User: The target is a type II toxin-antitoxin system HicB family antitoxin from Hymenobacter.

Target sequence, possibly one domain of the protein: METLTTDKYGAITGIQVITQLLCDDSGQYVAYCPALELSSYGDTEAEAHYAFEETLAFFKQDVTQRGTLNQLLLALGWQQHSALTTITYNWS

Starting minibinder: NDEEEEENDSPEERAEKKRIMRRIFVNLRMELLQEVIDAGGRVDGEEVIGRRSREMARRAREEGVTSRRLIRRFQRYFRRIVAPLFQ

Backbone model:
């Protein structure tokens, strides 16, 4: 269902994940992605959604700079499928 | 002090400080997850959360974010999001 793709060098070329929008008792909104265990906070639904896009970009930057993407995804339960020119990860 | 960074901050400056805090939050969240992986899941959750929370404040100040209100808001949010990992 959820997918993440890289080229053969490990650069992320696509991310398709599901987010849940939650509102807590304090009136703050949280956009949460269980597959990546990523979340973002906002004072409105729109801010939380925008902040999640920014959070995802920071995530990509962090794992690319540290070279930790594969280890992290496997630890989070993603399954890897390698082809000649791409790597695909799936989470269910 | 009033902690009204809004007294001297434009809307653009406030947005940039939030963006800085979100980046620091994500970096620390990823580092915490890696720490747990490296330890095989054998970590003291309260110690890790506390240490990472204090580090968030330190990094924020290094980047010029000095609003204690904004920093503490992200620290509470960090604890709330991360605590379930150690249940």
């Amino acid at each position: 269902m959820e997918t993440l793709t890289t080229d053969k060098y490990g650069a992320i070329t696509g991310i398709q994940v599901i987010t849940q929008l939650l509102c807590d008792d304090s009136g703050q909104y949280v956009a949460y992605c269980p597959a990546l265990e990523l979340s973002s906070y906002g004072d409105t639904e729109a801010e939380a959604h925008y902040a999640f896009e920014e959070t995802l970009a920071f995530f990509k930057q962090d794992v690319t700079q540290r070279g930790t993407l594969n280890q992290l995804l496997l630890a989070l339960g993603w399954q890897q499928h390698s082809a000649l020119t791409t790597i695909t990860y799936n989470w269910s | 002090n009033d902690e009204e960074e809004e007294e001297n901050d434009s809307p653009e400056e406030r947005a940039e400080k939030k963006r800085i805090m979100r980046r620091i939050f994500v970096n620390l969240r990823m580092e915490l997850l890696q720490e747990v992986i490296d330890a095989g899941g054998r970590v003291d959750g309260e110690e890790v959360i506390g240490r990472r929370s204090r580090e968030m404040a330190r990094r924020a100040r290094e980047e010029g974010v000095t609003s204690r209100r904004l920093i503490r808001r992200f620290q509470r949010y960090f604890r709330r999001i991360v605590a379930p990992l150690f249940q």

Model: The structures and binding effects discussed here are all computed estimates that only experiments could confirm.

User: Does R22→P make this binder stickier to the target?

Model: No, it is predicted to be far less sticky. In helix 1 of the binder, R22 rests against target A51 and forms a salt bridge with target E54. With proline, the binder cannot be placed reliably. Proline removes the charge and tends to disrupt helices, and either effect could contribute. The starting design remains our reference.

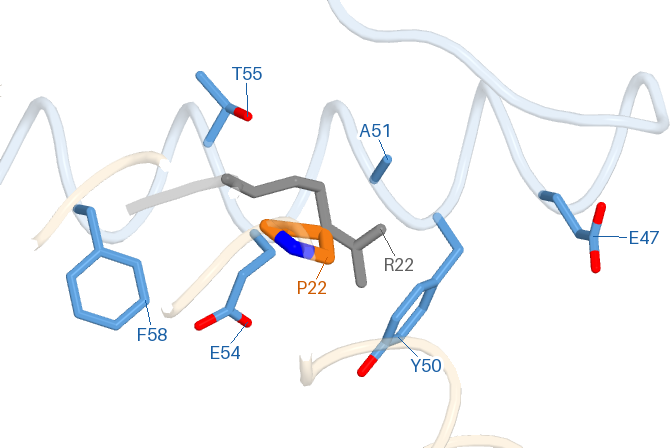
R22→P, with the old side chain in gray, the new one in orange and target residues, including A51, E54 and F58, in blue. Dashes in these pictures mark polar contacts in a single prediction; only those that persist from model to model count as bonds in the text.

User: Q34→I: keep or toss, binding-wise?

Model: Keep; predicted binding improves. This helix 1 position trades a hydrogen bond to target Q71 for packing against target T68, suggesting that the spot suits a nonpolar side chain. Elsewhere, binder E31 gains a salt bridge to target R66, while binder L33 loses touch with target L76. This mutant becomes the reference.

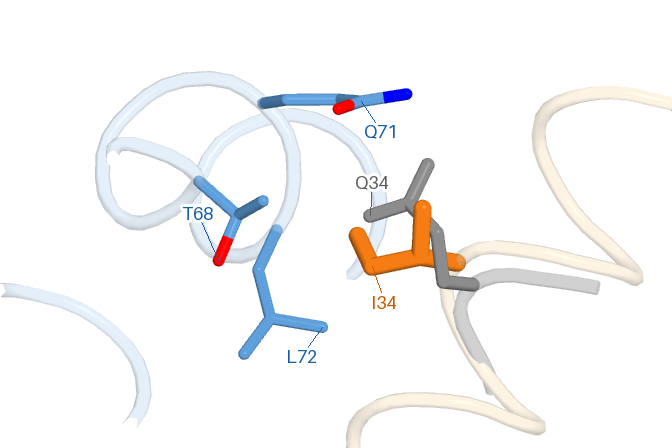
Q34→I beside target T68, Q71 and L72.

User: Is the interaction with the target likely to be reinforced by I34→T?

Model: No, it is likely to be badly undermined. Threonine loses isoleucine's contact with target T68 and finds no lasting replacement, although binder Y77 gains a hydrogen bond to target D24. Both side chains branch near the backbone, so isoleucine's larger nonpolar surface is probably what matters. I34 stays.

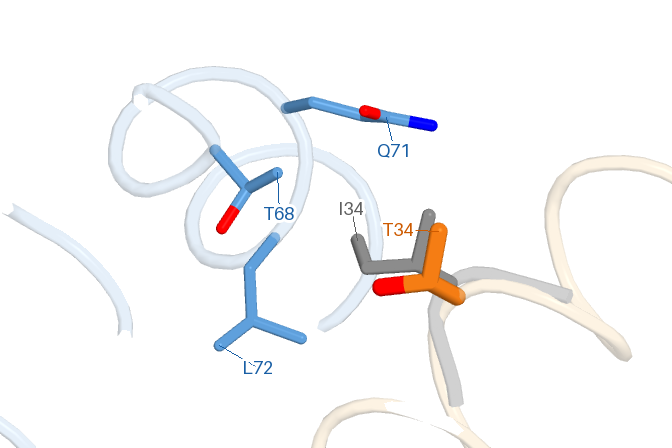
I34→T beside target T68, Q71 and L72.

User: Is binding better after R22→M, or not?

Model: Not better; it is predicted to be much worse. As with proline, no trustworthy bound arrangement emerges. Methionine is comfortable in helices, so helix disruption is unlikely to explain both results. The shared loss is arginine itself, which points to its salt bridge with target E54. R22 stays.

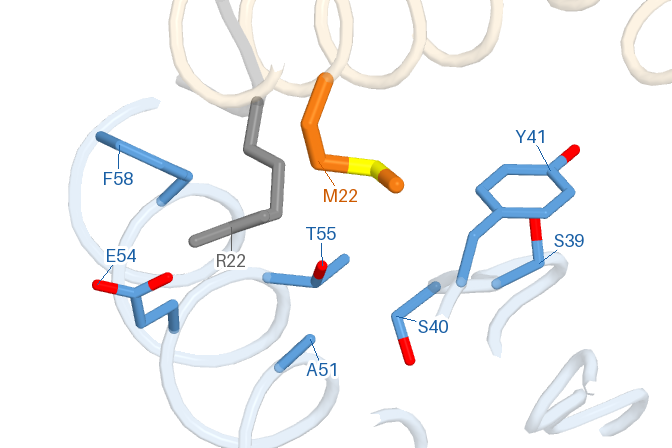
R22→M with target residues including A51, E54, T55 and F58.

User: Will N27→R together with L33→I let the binder engage the target more strongly?

Model: No, far less strongly, according to the prediction. Both lie in helix 1. Position 27 swaps a hydrogen bond to target D62 for a salt bridge, position 33 still touches target L72, and binder M30 now reaches that leucine too. These contacts don't explain the drop, and neither mutation can be blamed alone. The reference is unchanged.

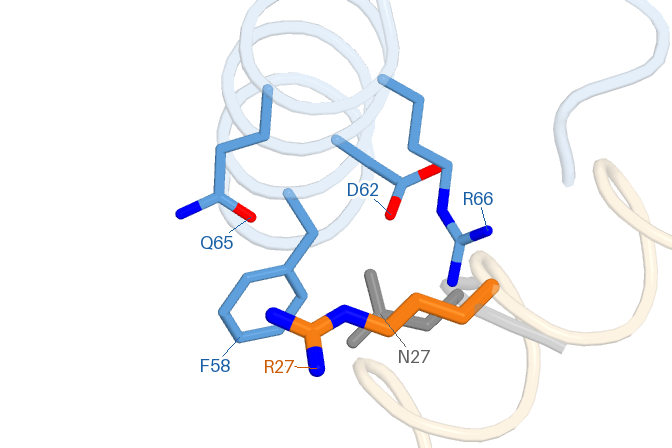
N27→R near target F58, D62, Q65 and R66.

User: Does Y77→H make the binder stickier?

Model: Yes, it is computed to be stickier. In the reference, this helix 3 tyrosine leans on target Y41. Histidine keeps that contact, reaches target V30 and hydrogen-bonds to target S39, so a smaller polar ring may fit these strands better. Binder R22 also gains a salt bridge to target E47, and binder I81 meets target Y32. This mutant is the new reference.

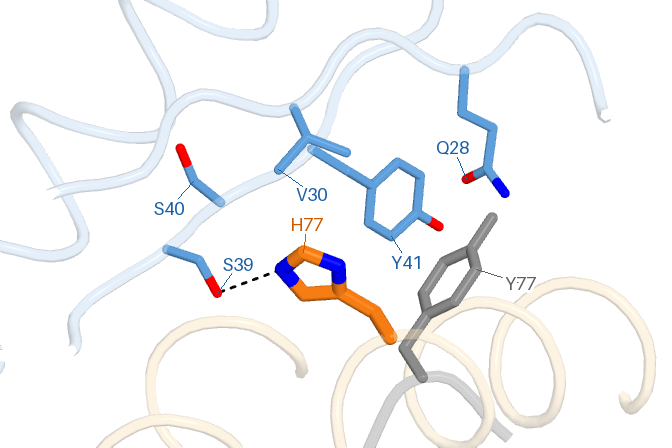
Y77→H with target Q28, V30, S39, S40 and Y41.

User: E31→D: keep or toss?

Model: Either; predicted binding is about the same. The shorter aspartate in helix 1 preserves the salt bridge to target R66 but no longer lies against it, while the backbone of binder N27 gains a hydrogen bond to that arginine. The extra length seems unnecessary. The reference retains E31.

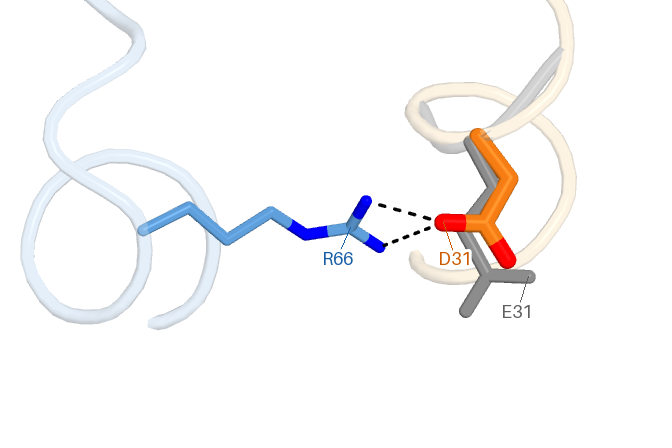
E31→D next to target R66.

User: Is F25→Y likely to reinforce the interaction?

Model: No, it is expected to leave it about as is. In helix 1, F25 only grazes target S39, whereas tyrosine hydrogen-bonds to it. However, salt bridges from binder K18 to target D43 and binder R22 to target E47 disappear, perhaps offsetting the gain. F25 stays.

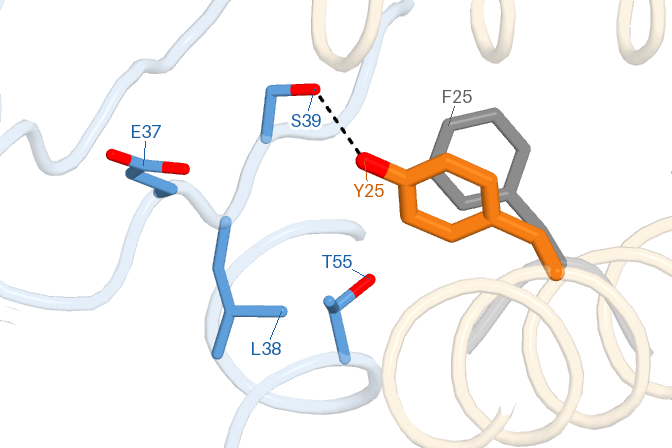
F25→Y near target E37, L38, S39 and T55.

User: Is binding better after V26→N, or not?

Model: It is predicted to be far worse. V26, in helix 1, nestles among target T55, F58 and F59, and the asparagine mutant has no dependable placement on the target. A polar amide is probably a poor match for this largely hydrophobic patch, where it would shed water with little compensation. V26 stays.

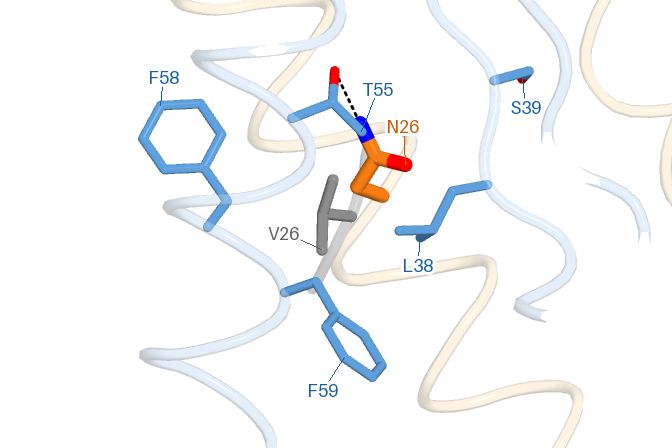
V26→N with target residues including T55, F58 and F59.

User: Will R29→L plus P84→R let the binder engage more strongly?

Model: Yes, more strongly, as modelled. In helix 1, R29 forms a salt bridge with target E37 and a hydrogen bond to its backbone, whereas leucine merely brushes target E37 and L38. Position 84, in helix 3, has no persistent contact before or after.

Elsewhere, binder L85 meets target E37, binder I37 replaces I34 against target L72, and the salt bridges from binder K18 to target D43 and binder R22 to target E47 lapse. The contacts offer no clear explanation. Removing proline may steady helix 3, but neither mutation is tested alone. Both enter the reference.

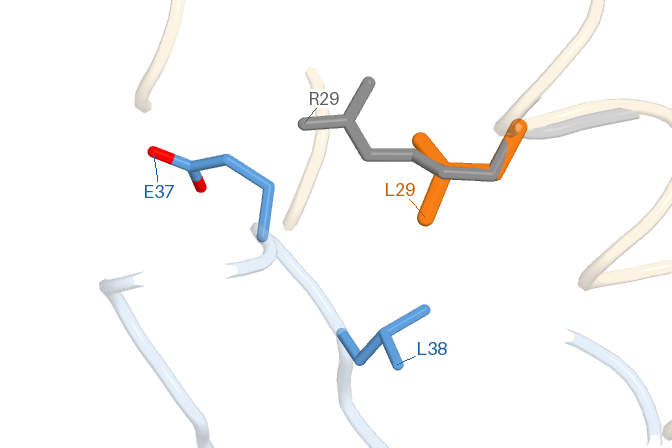
R29→L beside target E37 and L38.

User: Does E31→D make this new reference stickier?

Model: No, it is predicted to be about equally sticky. Aspartate again keeps the salt bridge to target R66 while giving up glutamate's packing there. Binder R22 regains its bridge to target E47, with no evident net benefit. E31 stays.

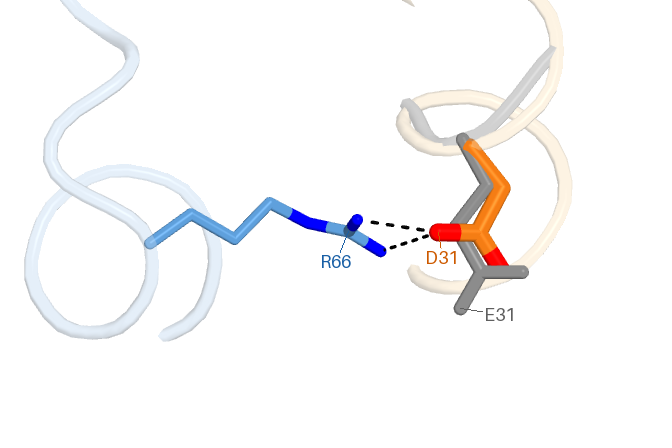
E31→D with target R66.

User: A15→R: keep or toss, binding-wise?

Model: Either; computed binding hardly moves. A15, early in helix 1, makes no sustained contact, and even arginine only skims target Y50. Binder I81 loses contact with target Y32. Position 15 seems too peripheral to matter much, and the reference keeps alanine.

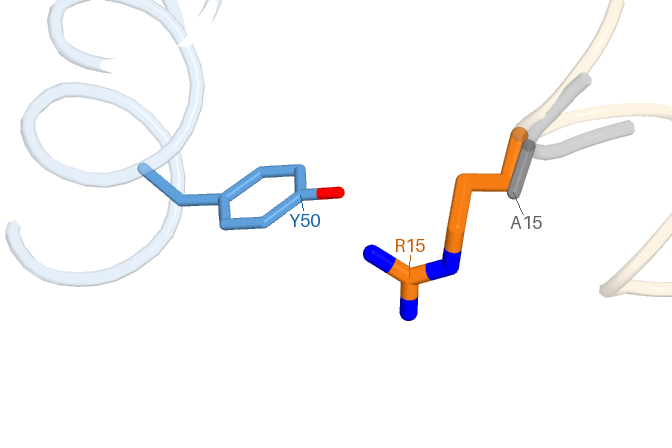
A15→R near target Y50.

User: Is the interaction likely to be reinforced by V26→Y?

Model: No, it is predicted to be severely undermined. Tyrosine retains target F58 and F59, loses target T55, reaches target L38 and hydrogen-bonds to target D62. Despite some gains elsewhere, binder R19 and R22 come away from target F58, and binder N27 loses its bond to target D62. The large ring probably crowds its neighbors. Together with the asparagine result, this suggests a site for something compact and nonpolar, and V26 stays.

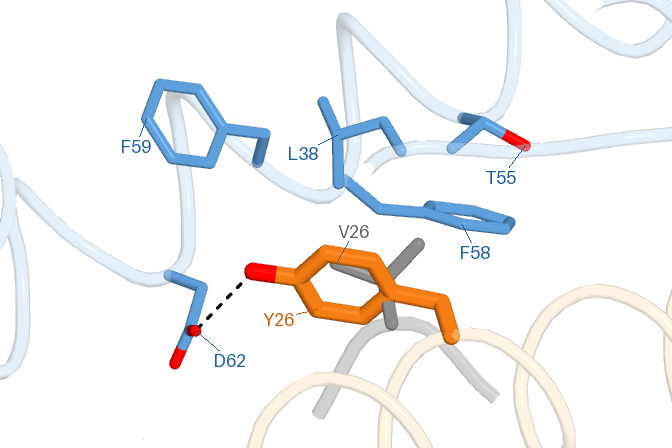
V26→Y among target L38, T55, F58, F59 and D62.

User: Is binding better after I81→Q, or not?

Model: Not better; essentially unchanged in the prediction. In helix 3, isoleucine sits against target Y32 and S39. Glutamine instead touches target L38 and hydrogen-bonds to target E37 and S39, while binder H77 gains a bond to that serine's backbone. Polar groups must give up water to form such bonds, which may make this an even trade. I81 stays.

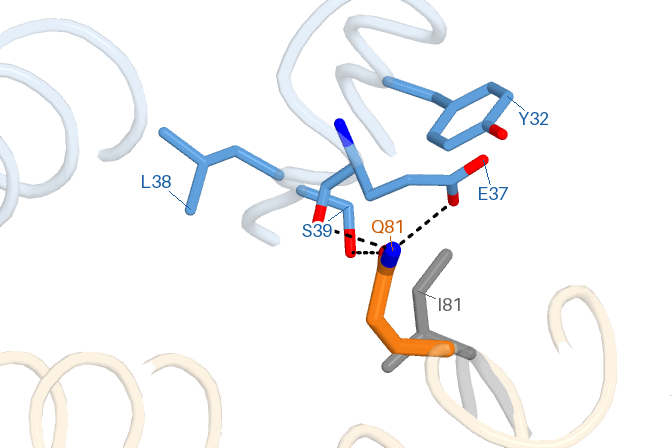
I81→Q with target Y32, E37, L38 and S39.

User: Will R19→F let the binder engage the target more strongly?

Model: No, it is expected to engage about as strongly. Phenylalanine covers target E54 and F58 as the helix 1 arginine does, but without the salt bridge to E54. Binder R22 picks up a bridge to target E47. Packing may matter more than charge at position 19. The reference keeps R19.

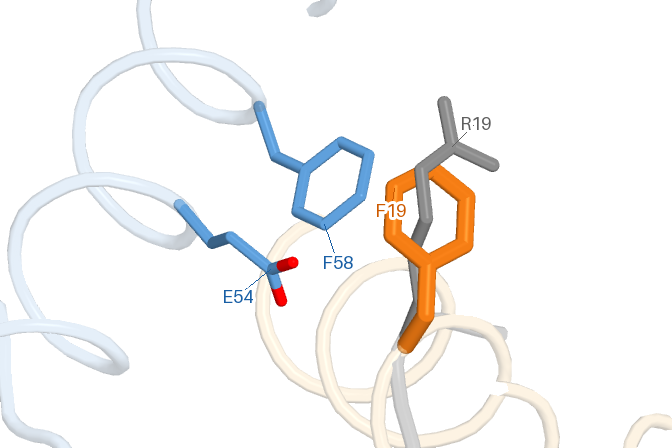
R19→F beside target E54 and F58.

User: Does F74→L make the binder stickier?

Model: No, about equally sticky, as computed. Either side chain reaches from helix 3 to target Y41, so an aromatic ring appears optional. Binder R84 gains a salt bridge to target E37, while binder I81 loses target Y32. F74 stays.

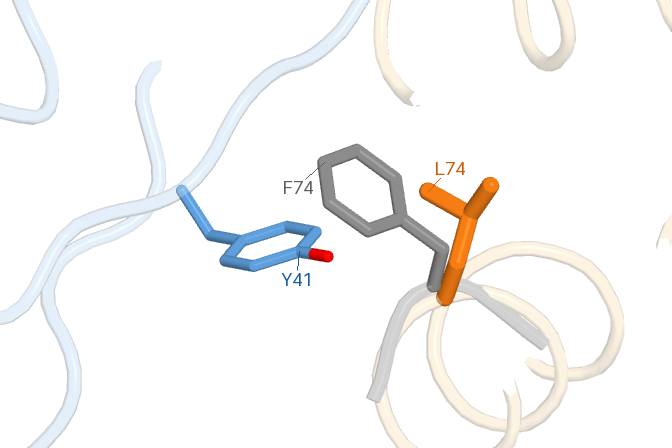
F74→L next to target Y41.

User: E31→A: keep or toss?

Model: Either; predicted binding is largely unaffected. Alanine loses the salt bridge to target R66 and scarcely reaches that residue, though the backbone of binder N27 gains a hydrogen bond to it. The bridge therefore looks dispensable. The reference still carries E31.

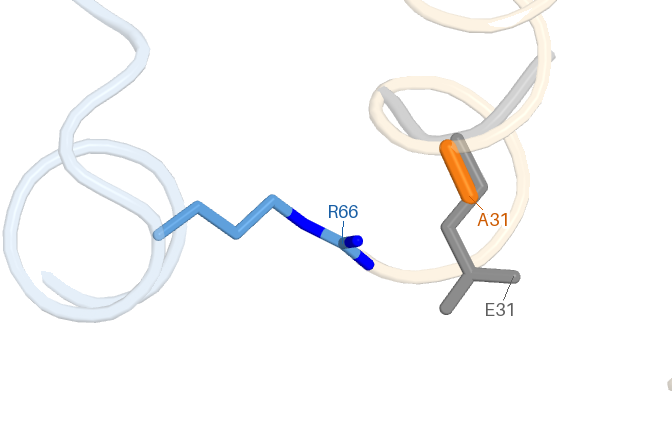
E31→A next to target R66.

User: Is M30→F likely to reinforce the interaction?

Model: No, it is predicted to undermine it. In helix 1, methionine lies across target F59 and D62. Phenylalanine keeps the former, loses the latter and reaches target L38 and L72, and binder I34 also meets target L72. The wider contact doesn't help, perhaps because a rigid ring fits less well than a flexible chain. M30 stays.

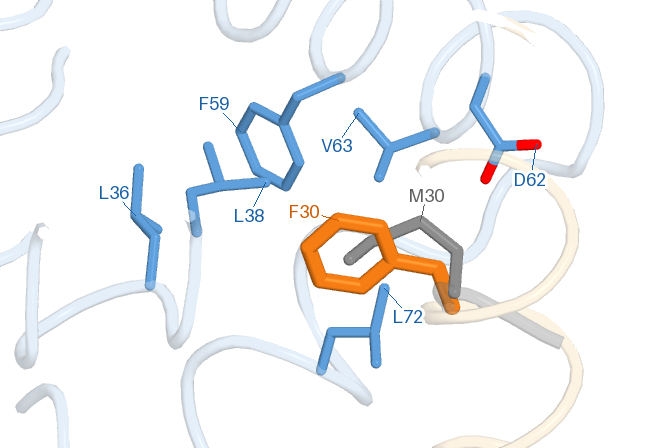
M30→F with target residues including L38, F59, D62 and L72.

User: Which design comes out best overall?

Model: The one carrying R29→L, Q34→I, Y77→H and P84→R. It is predicted to bind far better than the starting design, with a confidently modelled interface.

Its sequence: NDEEEEENDSPEERAEKKRIMRRIFVNLLMELLIEVIDAGGRVDGEEVIGRRSREMARRAREEGVTSRRLIRRFQRHFRRIVARLFQ

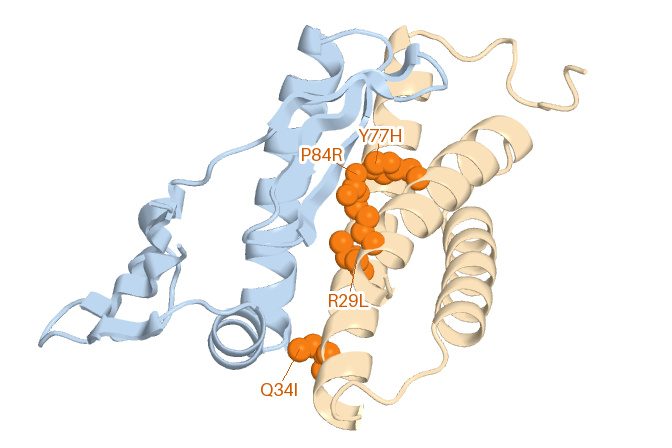
The final complex, with the target in pale blue, the binder in pale orange and side chains that differ from the start as orange spheres.

User: What does this target want from a binder?

Model: Along binder helix 1, the predictions favor arginine at 22 facing target E54, compact valine at 26 against target T55, F58 and F59, flexible methionine at 30 over target F59 and D62, and nonpolar isoleucine at 34 beside target T68. On helix 3, they favor histidine at 77, which hydrogen-bonds to target S39 and rests against target Y41. Binder L29 and R84 are supported only as a pair.

Binder positions 15, 19, 25, 31, 74 and 81 tolerate the substitutions tried. The predictions argue against replacing R22, putting polar or bulky residues at 26, phenylalanine at 30 or threonine at 34, and combining N27→R with L33→I. Overall, they favor side chains of the right size and character at the central positions over simply adding contacts.